Target, a spore coat protein from Bacillota: MKNIATKELNYVKDFLSWELLSAKKCYQYAQQETNPQRKQLFMDTVNVHQQNYMSLLNYINQLNNEKNNTNTMNMNQGGQVH

Starting antibody Fv: VH: QVQLQESGPGLVKPSQTLSLTCTVSAYSITSGGAWNWIRQHPGKGLEWIGYIDYSGNTNYNPSLKSRVTISRDTSKNQFSLKLSSVTAADTAVYYCARLGVLFGFDSWGQGTTLTVSS VL: DIQMTQSPSSLSASVGDRVTITCRASQNISIVLAWYQQKPGKVPKPLIYSADLRASGVPSRFSGSGSGTDFTLTISSLQPEDVATYFCHQWISLPWTFGAGTKLELK

The site is helical, mixing hydrophobic side chains (Leu20, Tyr27, Tyr53, Met54, Leu57) with polar ones (Lys13, Lys24, Gln50, Asn58, Asn61). Binder residues carry VH or VL, and all others are the target's. Numbering runs sequentially along each chain, without an antibody numbering scheme.

All structures and binding effects here are computed, and none is measured. Each variant is compared with the reference, the best design so far, initially the starting Fv.

## Variant 1

Introduced into CDR-H3, VH Val101Tyr and VH Leu102Ile leave predicted affinity about the same. VH Val101 only grazes Gln50, whereas the tyrosine lies against Leu20, Ala23, His49, Gln50 and Tyr53 and hydrogen-bonds to the backbone of Glu19 and Leu20. The isoleucine keeps the leucine's contact with Tyr27 and adds Leu20, Ala23 and Lys24. Why the extra contact brings no gain is unclear, and neither change is kept.

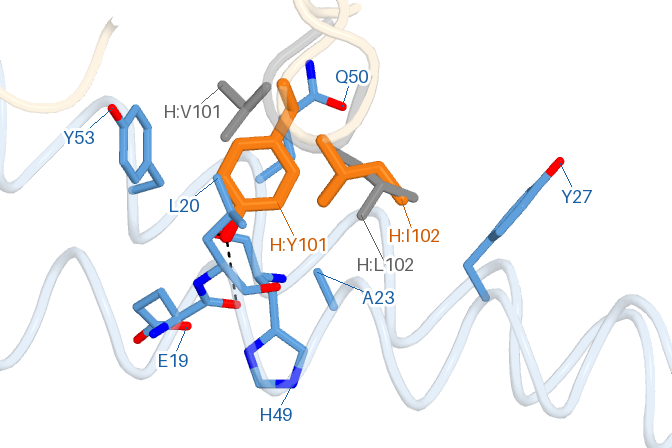
VH Val101Tyr and VH Leu102Ile near Leu20, Tyr27, Gln50 and Tyr53, with old side chains gray, new ones orange and target residues blue. In every panel, a dashed line is a polar contact in that particular model; the description keeps to bonds found in a majority of the models.

## Variant 2

Note on VH Asn57Ser with VL Ser30Tyr: predicted binding goes up. In CDR-H2, the serine rests against Asn58 as the asparagine does. In CDR-L1, VL Ser30 scarcely reaches Ser17, but the tyrosine ring spreads over Lys13, Asp14 and Ser17. VL Ile92 also picks up Leu16. Tyrosine, with its broad face and hydroxyl, suits a polar patch and is the likelier contributor, though it is not tested alone. This variant becomes the reference.

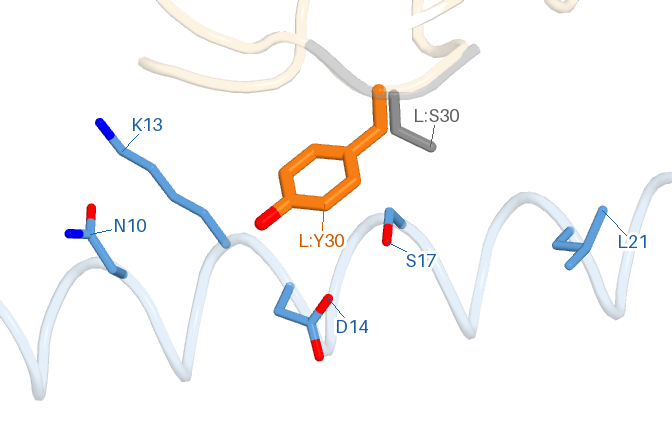
VL Ser30Tyr beside Lys13, Asp14 and Ser17.

## Variant 3

With VH Asn59Ser and VL Trp96Tyr, modelled affinity seems level with the reference. The shorter CDR-H2 side chain still hydrogen-bonds to Asn61 but no longer to Asn58. In CDR-L3, tyrosine covers Leu57 as tryptophan does. VH Val101 trades Val46 for Gln50, Tyr53 and Met54, while VH Leu99 and VH Gly100 lose their backbone hydrogen bonds to Gln50. Gains and losses may cancel, and the reference stands.

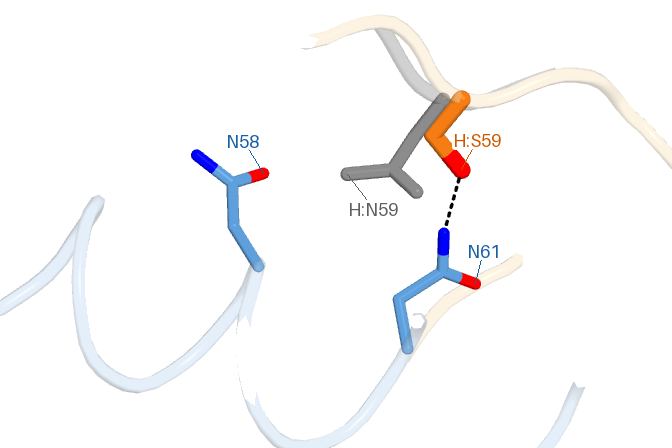
VH Asn59Ser beside Asn58 and Asn61.

## Variant 4

Placed in the binder, VH Leu102Val and VL Val32Tyr lower predicted affinity. The valine retains the contact with Tyr27. The CDR-L1 tyrosine stays on Leu20 and adds a hydrogen bond to the backbone of Leu21, while VL Ile92 loses Lys13. These contacts do not readily explain the decline, although a bulky ring replacing valine could crowd its neighbours. Both changes are dropped.

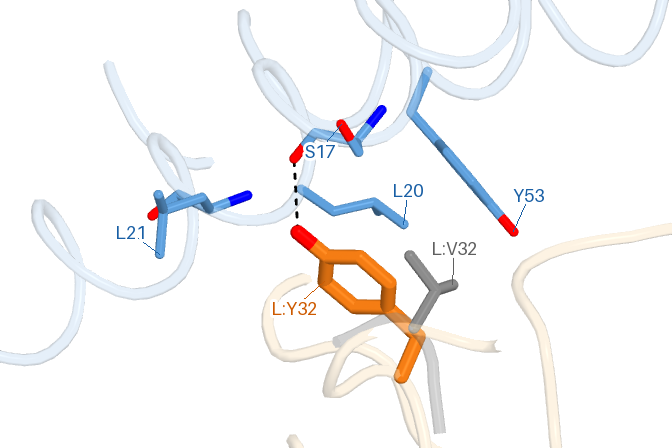
VL Val32Tyr near Leu20 and Leu21.

## Variant 5

Note on VH Leu99Val with VH Leu102Ile: computed binding stays put. VH Leu99, in CDR-H3, makes a backbone hydrogen bond to Gln50, but the valine has no lasting contact. The isoleucine again extends from Tyr27 to Leu20, Ala23 and Lys24. Elsewhere, VH Val101 loses Val46 and VL Ile92 loses Lys13. The wider reach at VH 102 again comes without a net benefit, and the reference is unchanged.

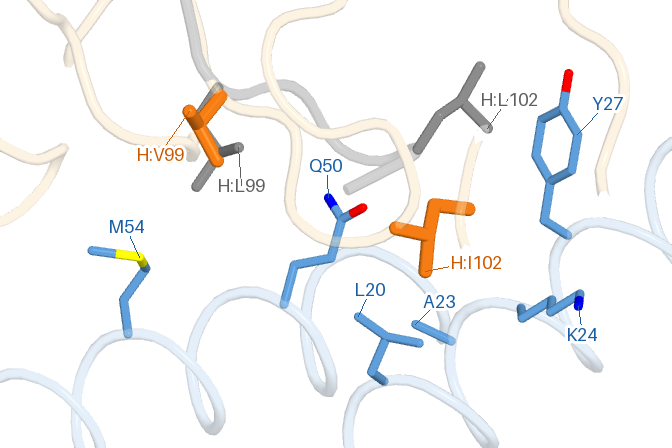
VH Leu102Ile and VH Leu99Val, with Leu20, Lys24, Tyr27 and Gln50.

## Variant 6

The VL Ser50Arg and VL Ser93Pro variant's predicted affinity appears far lower than the reference's. In the reference, VL Ser50 of CDR-L2 sits against Lys24 with a backbone hydrogen bond, and VL Ser93 of CDR-L3 just brushes Lys13. The variant has no reliable placement on the target, so its contacts cannot be read. Arginine would bring bulk and like charge next to Lys24, and proline could distort its loop. Either might be responsible, and neither is kept.

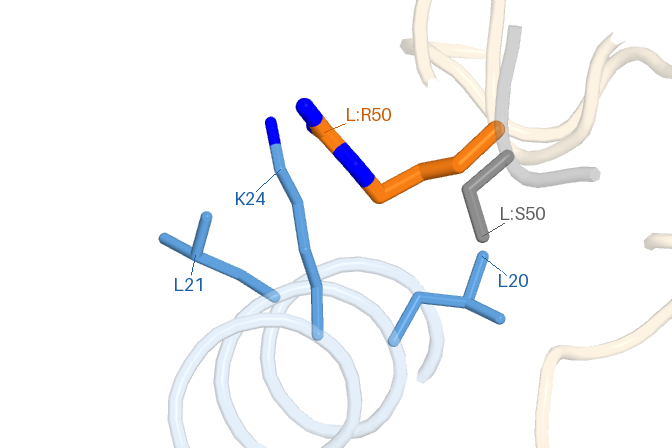
VL Ser50Arg near Leu20, Leu21 and Lys24.

## Variant 7

Introduced together, VH Phe103Ile and VL Trp91Phe improve predicted affinity. In CDR-H3, isoleucine keeps the phenylalanine's contacts with Leu20 and Tyr53 but gives up Ala23 and Gln50. In CDR-L3, phenylalanine retains the backbone hydrogen bond to Tyr53 without the tryptophan's packing against Leu20 and Tyr53. VL Ser50 also loses its hydrogen bond to Lys24, and VL Leu53 leaves Tyr27.

Lost contacts do not explain a gain. Both original rings press on the same patch, so shrinking at least one may relieve crowding. This variant is the new reference.

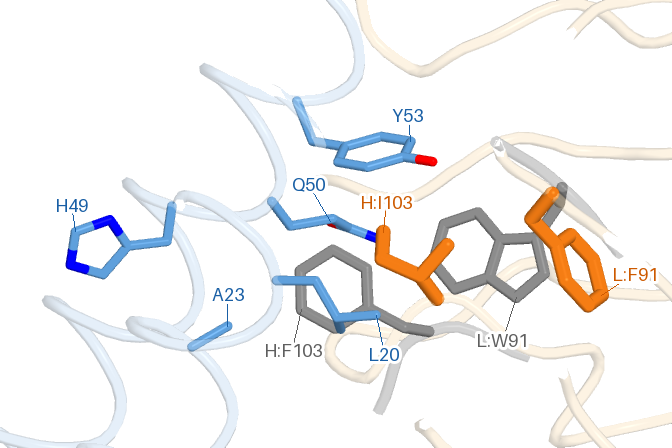
VH Phe103Ile and VL Trp91Phe around Leu20, Ala23, Gln50 and Tyr53.

## Variant 8

Note on VH Leu99Ile with VL Tyr30Ala: predicted binding goes down. The isoleucine lacks the leucine's backbone hydrogen bond to Gln50, and VH Gly100 loses its own. Alanine only skims Ser17, uncovering Lys13 and Asp14. Smaller gains and losses occur elsewhere, including VL Ile31 leaving Leu20. Since variant 5 tolerates losing the VH 99 bond, the missing ring is the likelier cause. The reference stays.

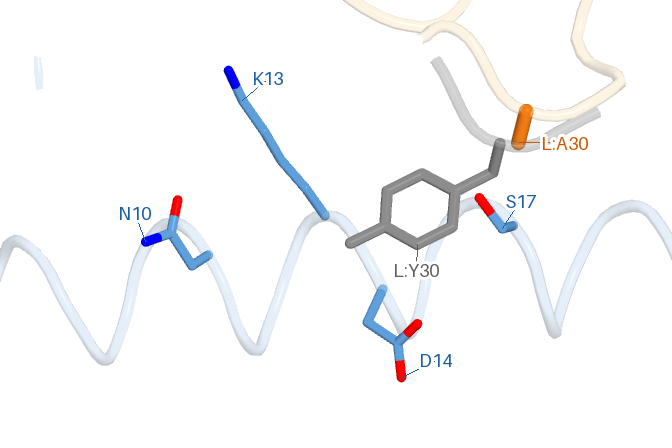
VL Tyr30Ala facing Lys13, Asp14 and Ser17.

## Variant 9

With VH Gly33Tyr and VL Ser50Asn, modelled affinity seems far below the reference. VH Gly33, in CDR-H1, makes a backbone hydrogen bond to Gln50, which the tyrosine hardly reaches. VH Leu99 and VH Gly100 lose their bonds to Gln50 too, although VL Trp96 newly engages Tyr53. The asparagine contacts Lys24 as serine does.

A ring may not fit where glycine lets the loop approach closely. However, both variants that enlarge VL Ser50 fare much worse, so that position is also suspect. Neither change is kept.

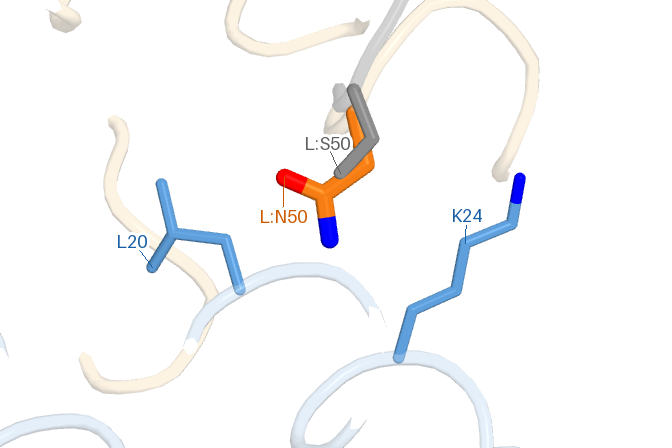
VL Ser50Asn beside Leu20 and Lys24.

## Variant 10

Built into the binder, VH Leu99Val and VL Ile31Ala roughly conserve predicted affinity. The backbone hydrogen bonds from VH 99 and VH Gly100 to Gln50 disappear, while VH Ile103 gains contact with it. In CDR-L1, alanine gives up the isoleucine's packing on Leu20 and Leu21, retaining only a faint touch on Leu20. These hydrophobic contacts look useful but appear dispensable here. The reference holds.

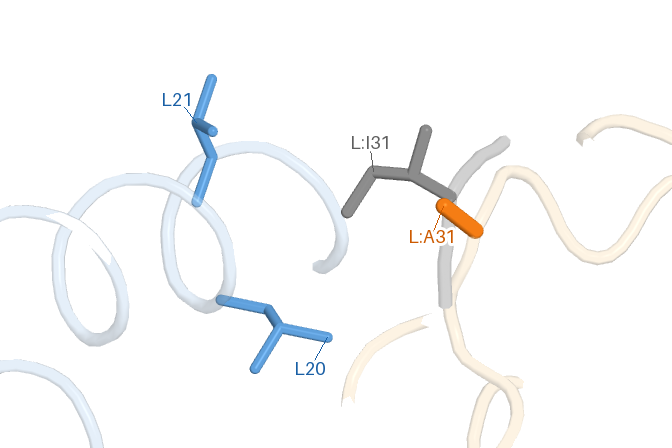
VL Ile31Ala near Leu20 and Leu21.

## Variant 11

Note on VH Leu102Met with VL Ile92Trp: computed binding falls. Methionine meets Tyr27 as leucine does. The CDR-L3 tryptophan keeps the isoleucine's Lys13 and Leu16 and adds Ser17 and Leu20. Despite some gains elsewhere, VL Tyr30 loses Lys13 and Asp14, and VL Ile31 loses Leu20. The large ring may gain its surface by displacing CDR-L1, though a cost from methionine cannot be excluded. Both changes are discarded.

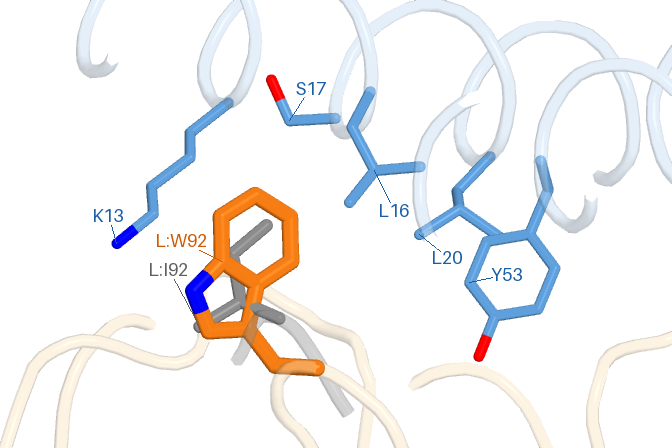
VL Ile92Trp among Lys13, Leu16, Ser17 and Leu20.

## Variant 12

The VH Ser31Asp and VL Trp96Met variant's predicted affinity looks much like the reference's. In CDR-H1, the serine's glancing contacts with Asn47 and Gln51 become backbone hydrogen bonds. Methionine does not maintain the tryptophan's contact with Leu57. VH Tyr54 exchanges packing on Met54 for a hydrogen bond to Ser55, and VH Leu99 and VH Gly100 release Gln50. The exchanges may balance out, and the reference remains.

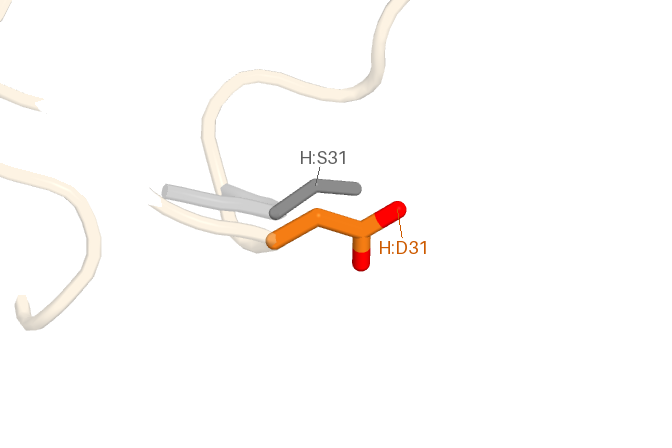
VH Ser31Asp, with no target residue close enough to be drawn.

## Variant 13

Introduced as a pair, VH Tyr51Leu and VL Tyr30Asn compromise predicted affinity. VH Tyr51, in CDR-H2, covers Met54 and Leu57 and hydrogen-bonds to Asn58. Leucine, with no hydroxyl, keeps only Met54. The asparagine hydrogen-bonds to Ser17 and the backbone of Lys13, but lacks the ring's packing across Lys13 and Asp14. The new bonds apparently cannot make up for removing both tyrosines, whose separate costs are unknown. Neither change goes forward.

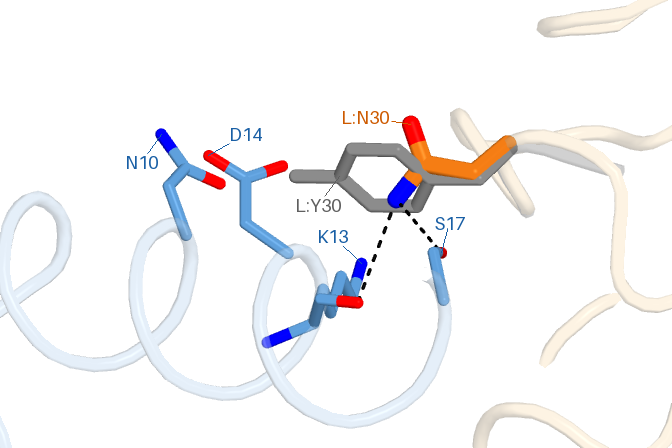
VL Tyr30Asn beside Lys13, Asp14 and Ser17.

## Variant 14

Note on VH Tyr27Ser with VH Tyr54Gln: modelled binding holds about steady. VH Tyr27, in CDR-H1, only grazes Asn47, and serine makes no persistent contact. In CDR-H2, glutamine loses the tyrosine's packing on Gln51 and Met54, barely reaching Gln51. Framework VH Lys65 gains a hydrogen bond to Asn65. These tyrosines seem to contribute little, unless that bond masks their loss. The reference is retained.

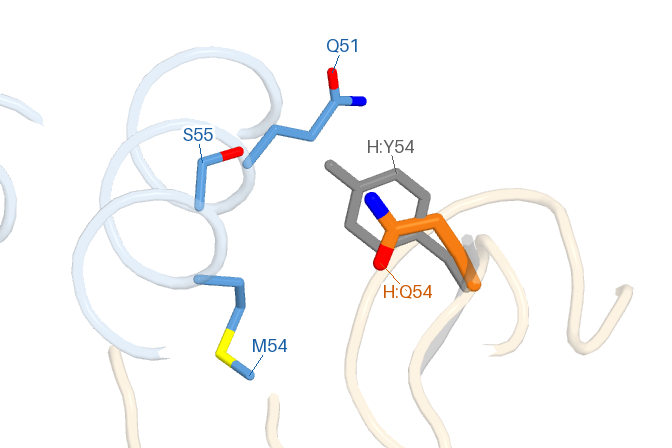
VH Tyr54Gln near Gln51, Met54 and Ser55.

## Variant 15

With VH Gly100Ile and VL Phe91Trp, predicted affinity appears higher than the reference's. The restored tryptophan keeps the backbone hydrogen bond to Tyr53 and packs against it again. The CDR-H3 isoleucine scarcely meets Gln50 and loses the glycine's backbone bond to it. VH Gly33 and VH Leu99 lose theirs too, and VH Ala34 leaves Met54. In exchange, VH Leu102 forms a backbone bond to Gln50, and VH Val101 settles on Tyr53 and Met54.

The isoleucine may act by reshaping the loop, and tryptophan may fit better now that VH 103 is smaller. Neither effect is isolated. This variant becomes the reference.

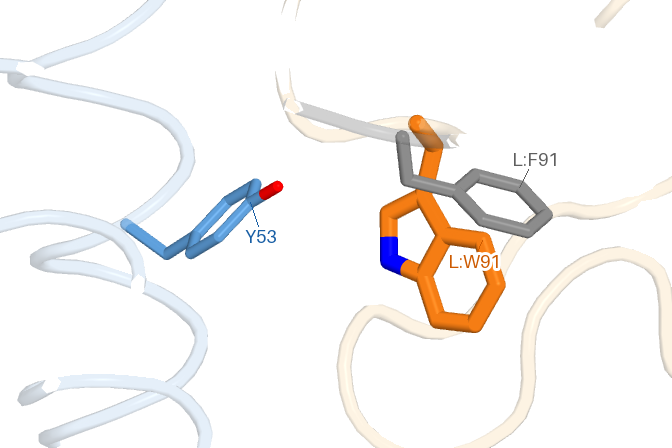
VL Phe91Trp beside Tyr53.

## Variant 16

Placed in the binder, VH Tyr51Ser and VL Ile31Leu sharply reduce predicted affinity. Serine loses both the tyrosine's packing on Met54 and its hydrogen bond to Asn58, while leucine keeps the isoleucine's contact with Leu20. The binder shifts on the target, and VH Ser57 leaves Asn58. Since VL 31 tolerates alanine and both replacements of VH Tyr51 accompany a decline, the lost tyrosine is the likelier cause. The changes are not kept.

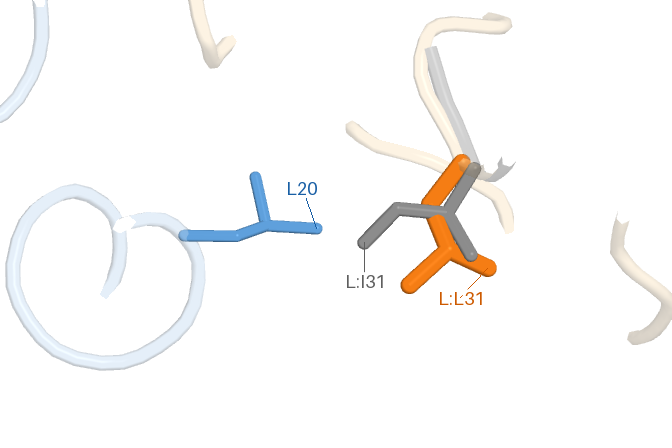
VL Ile31Leu near Leu20, with the old binder laid onto the new pose.

## The resulting design

Variant 15 is the best overall: VH: QVQLQESGPGLVKPSQTLSLTCTVSAYSITSGGAWNWIRQHPGKGLEWIGYIDYSGSTNYNPSLKSRVTISRDTSKNQFSLKLSSVTAADTAVYYCARLIVLIGFDSWGQGTTLTVSS VL: DIQMTQSPSSLSASVGDRVTITCRASQNIYIVLAWYQQKPGKVPKPLIYSADLRASGVPSRFSGSGSGTDFTLTISSLQPEDVATYFCHQWISLPWTFGAGTKLELK

It carries VH Asn57Ser, VH Gly100Ile, VH Phe103Ile and VL Ser30Tyr, with VL 91 back at tryptophan. Its predicted binding is far better than the starting Fv's, and its interface is modelled with confidence.

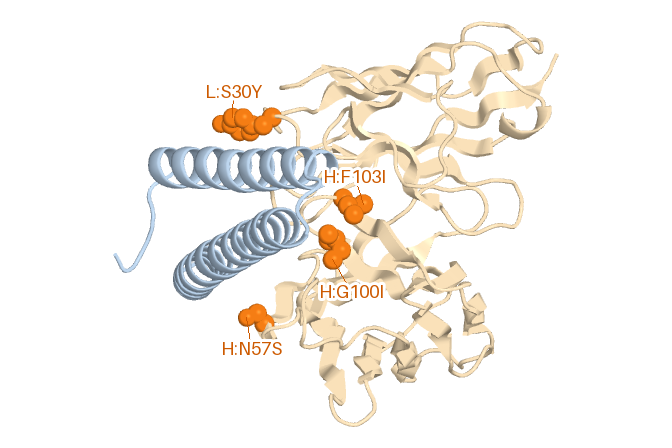
The whole final complex, with the target pale blue, the binder pale orange and side chains that differ from the start as orange spheres.

## What the target wants

The predictions favor a tyrosine at each end of the site, although every inference rests on paired changes. VL Tyr30 covers Lys13, Asp14 and Ser17, finally also hydrogen-bonding to Asp14. VH Tyr51 combines packing on Met54 with a hydrogen bond to Asn58.

Between them, the models favor moderately sized aliphatic residues in CDR-H3. VH Val101 meets Gln50, Tyr53 and Met54, and VH Leu102 meets Lys24 and Tyr27. Isoleucines at VH 100 and VH 103 accompany gains, with VL Trp91 against Tyr53. VL Val32 on Leu20 and VL Ile92 on Lys13 and Leu16 complete this hydrophobic surface.

At Lys24, the favored design keeps the small VL Ser50 and a salt bridge from VL Asp52. At Asn58, it keeps hydrogen bonds from VH Asp53 and VH Asn59. Neither aspartate is tested.

The predictions argue against removing either key tyrosine, enlarging VL Ser50, or placing large rings at VH 33, VL 32 or VL 92. Proline at VL 93 is also suspect. On this target, additional contacts alone do not reliably improve predicted binding, particularly when neighbouring residues lose theirs.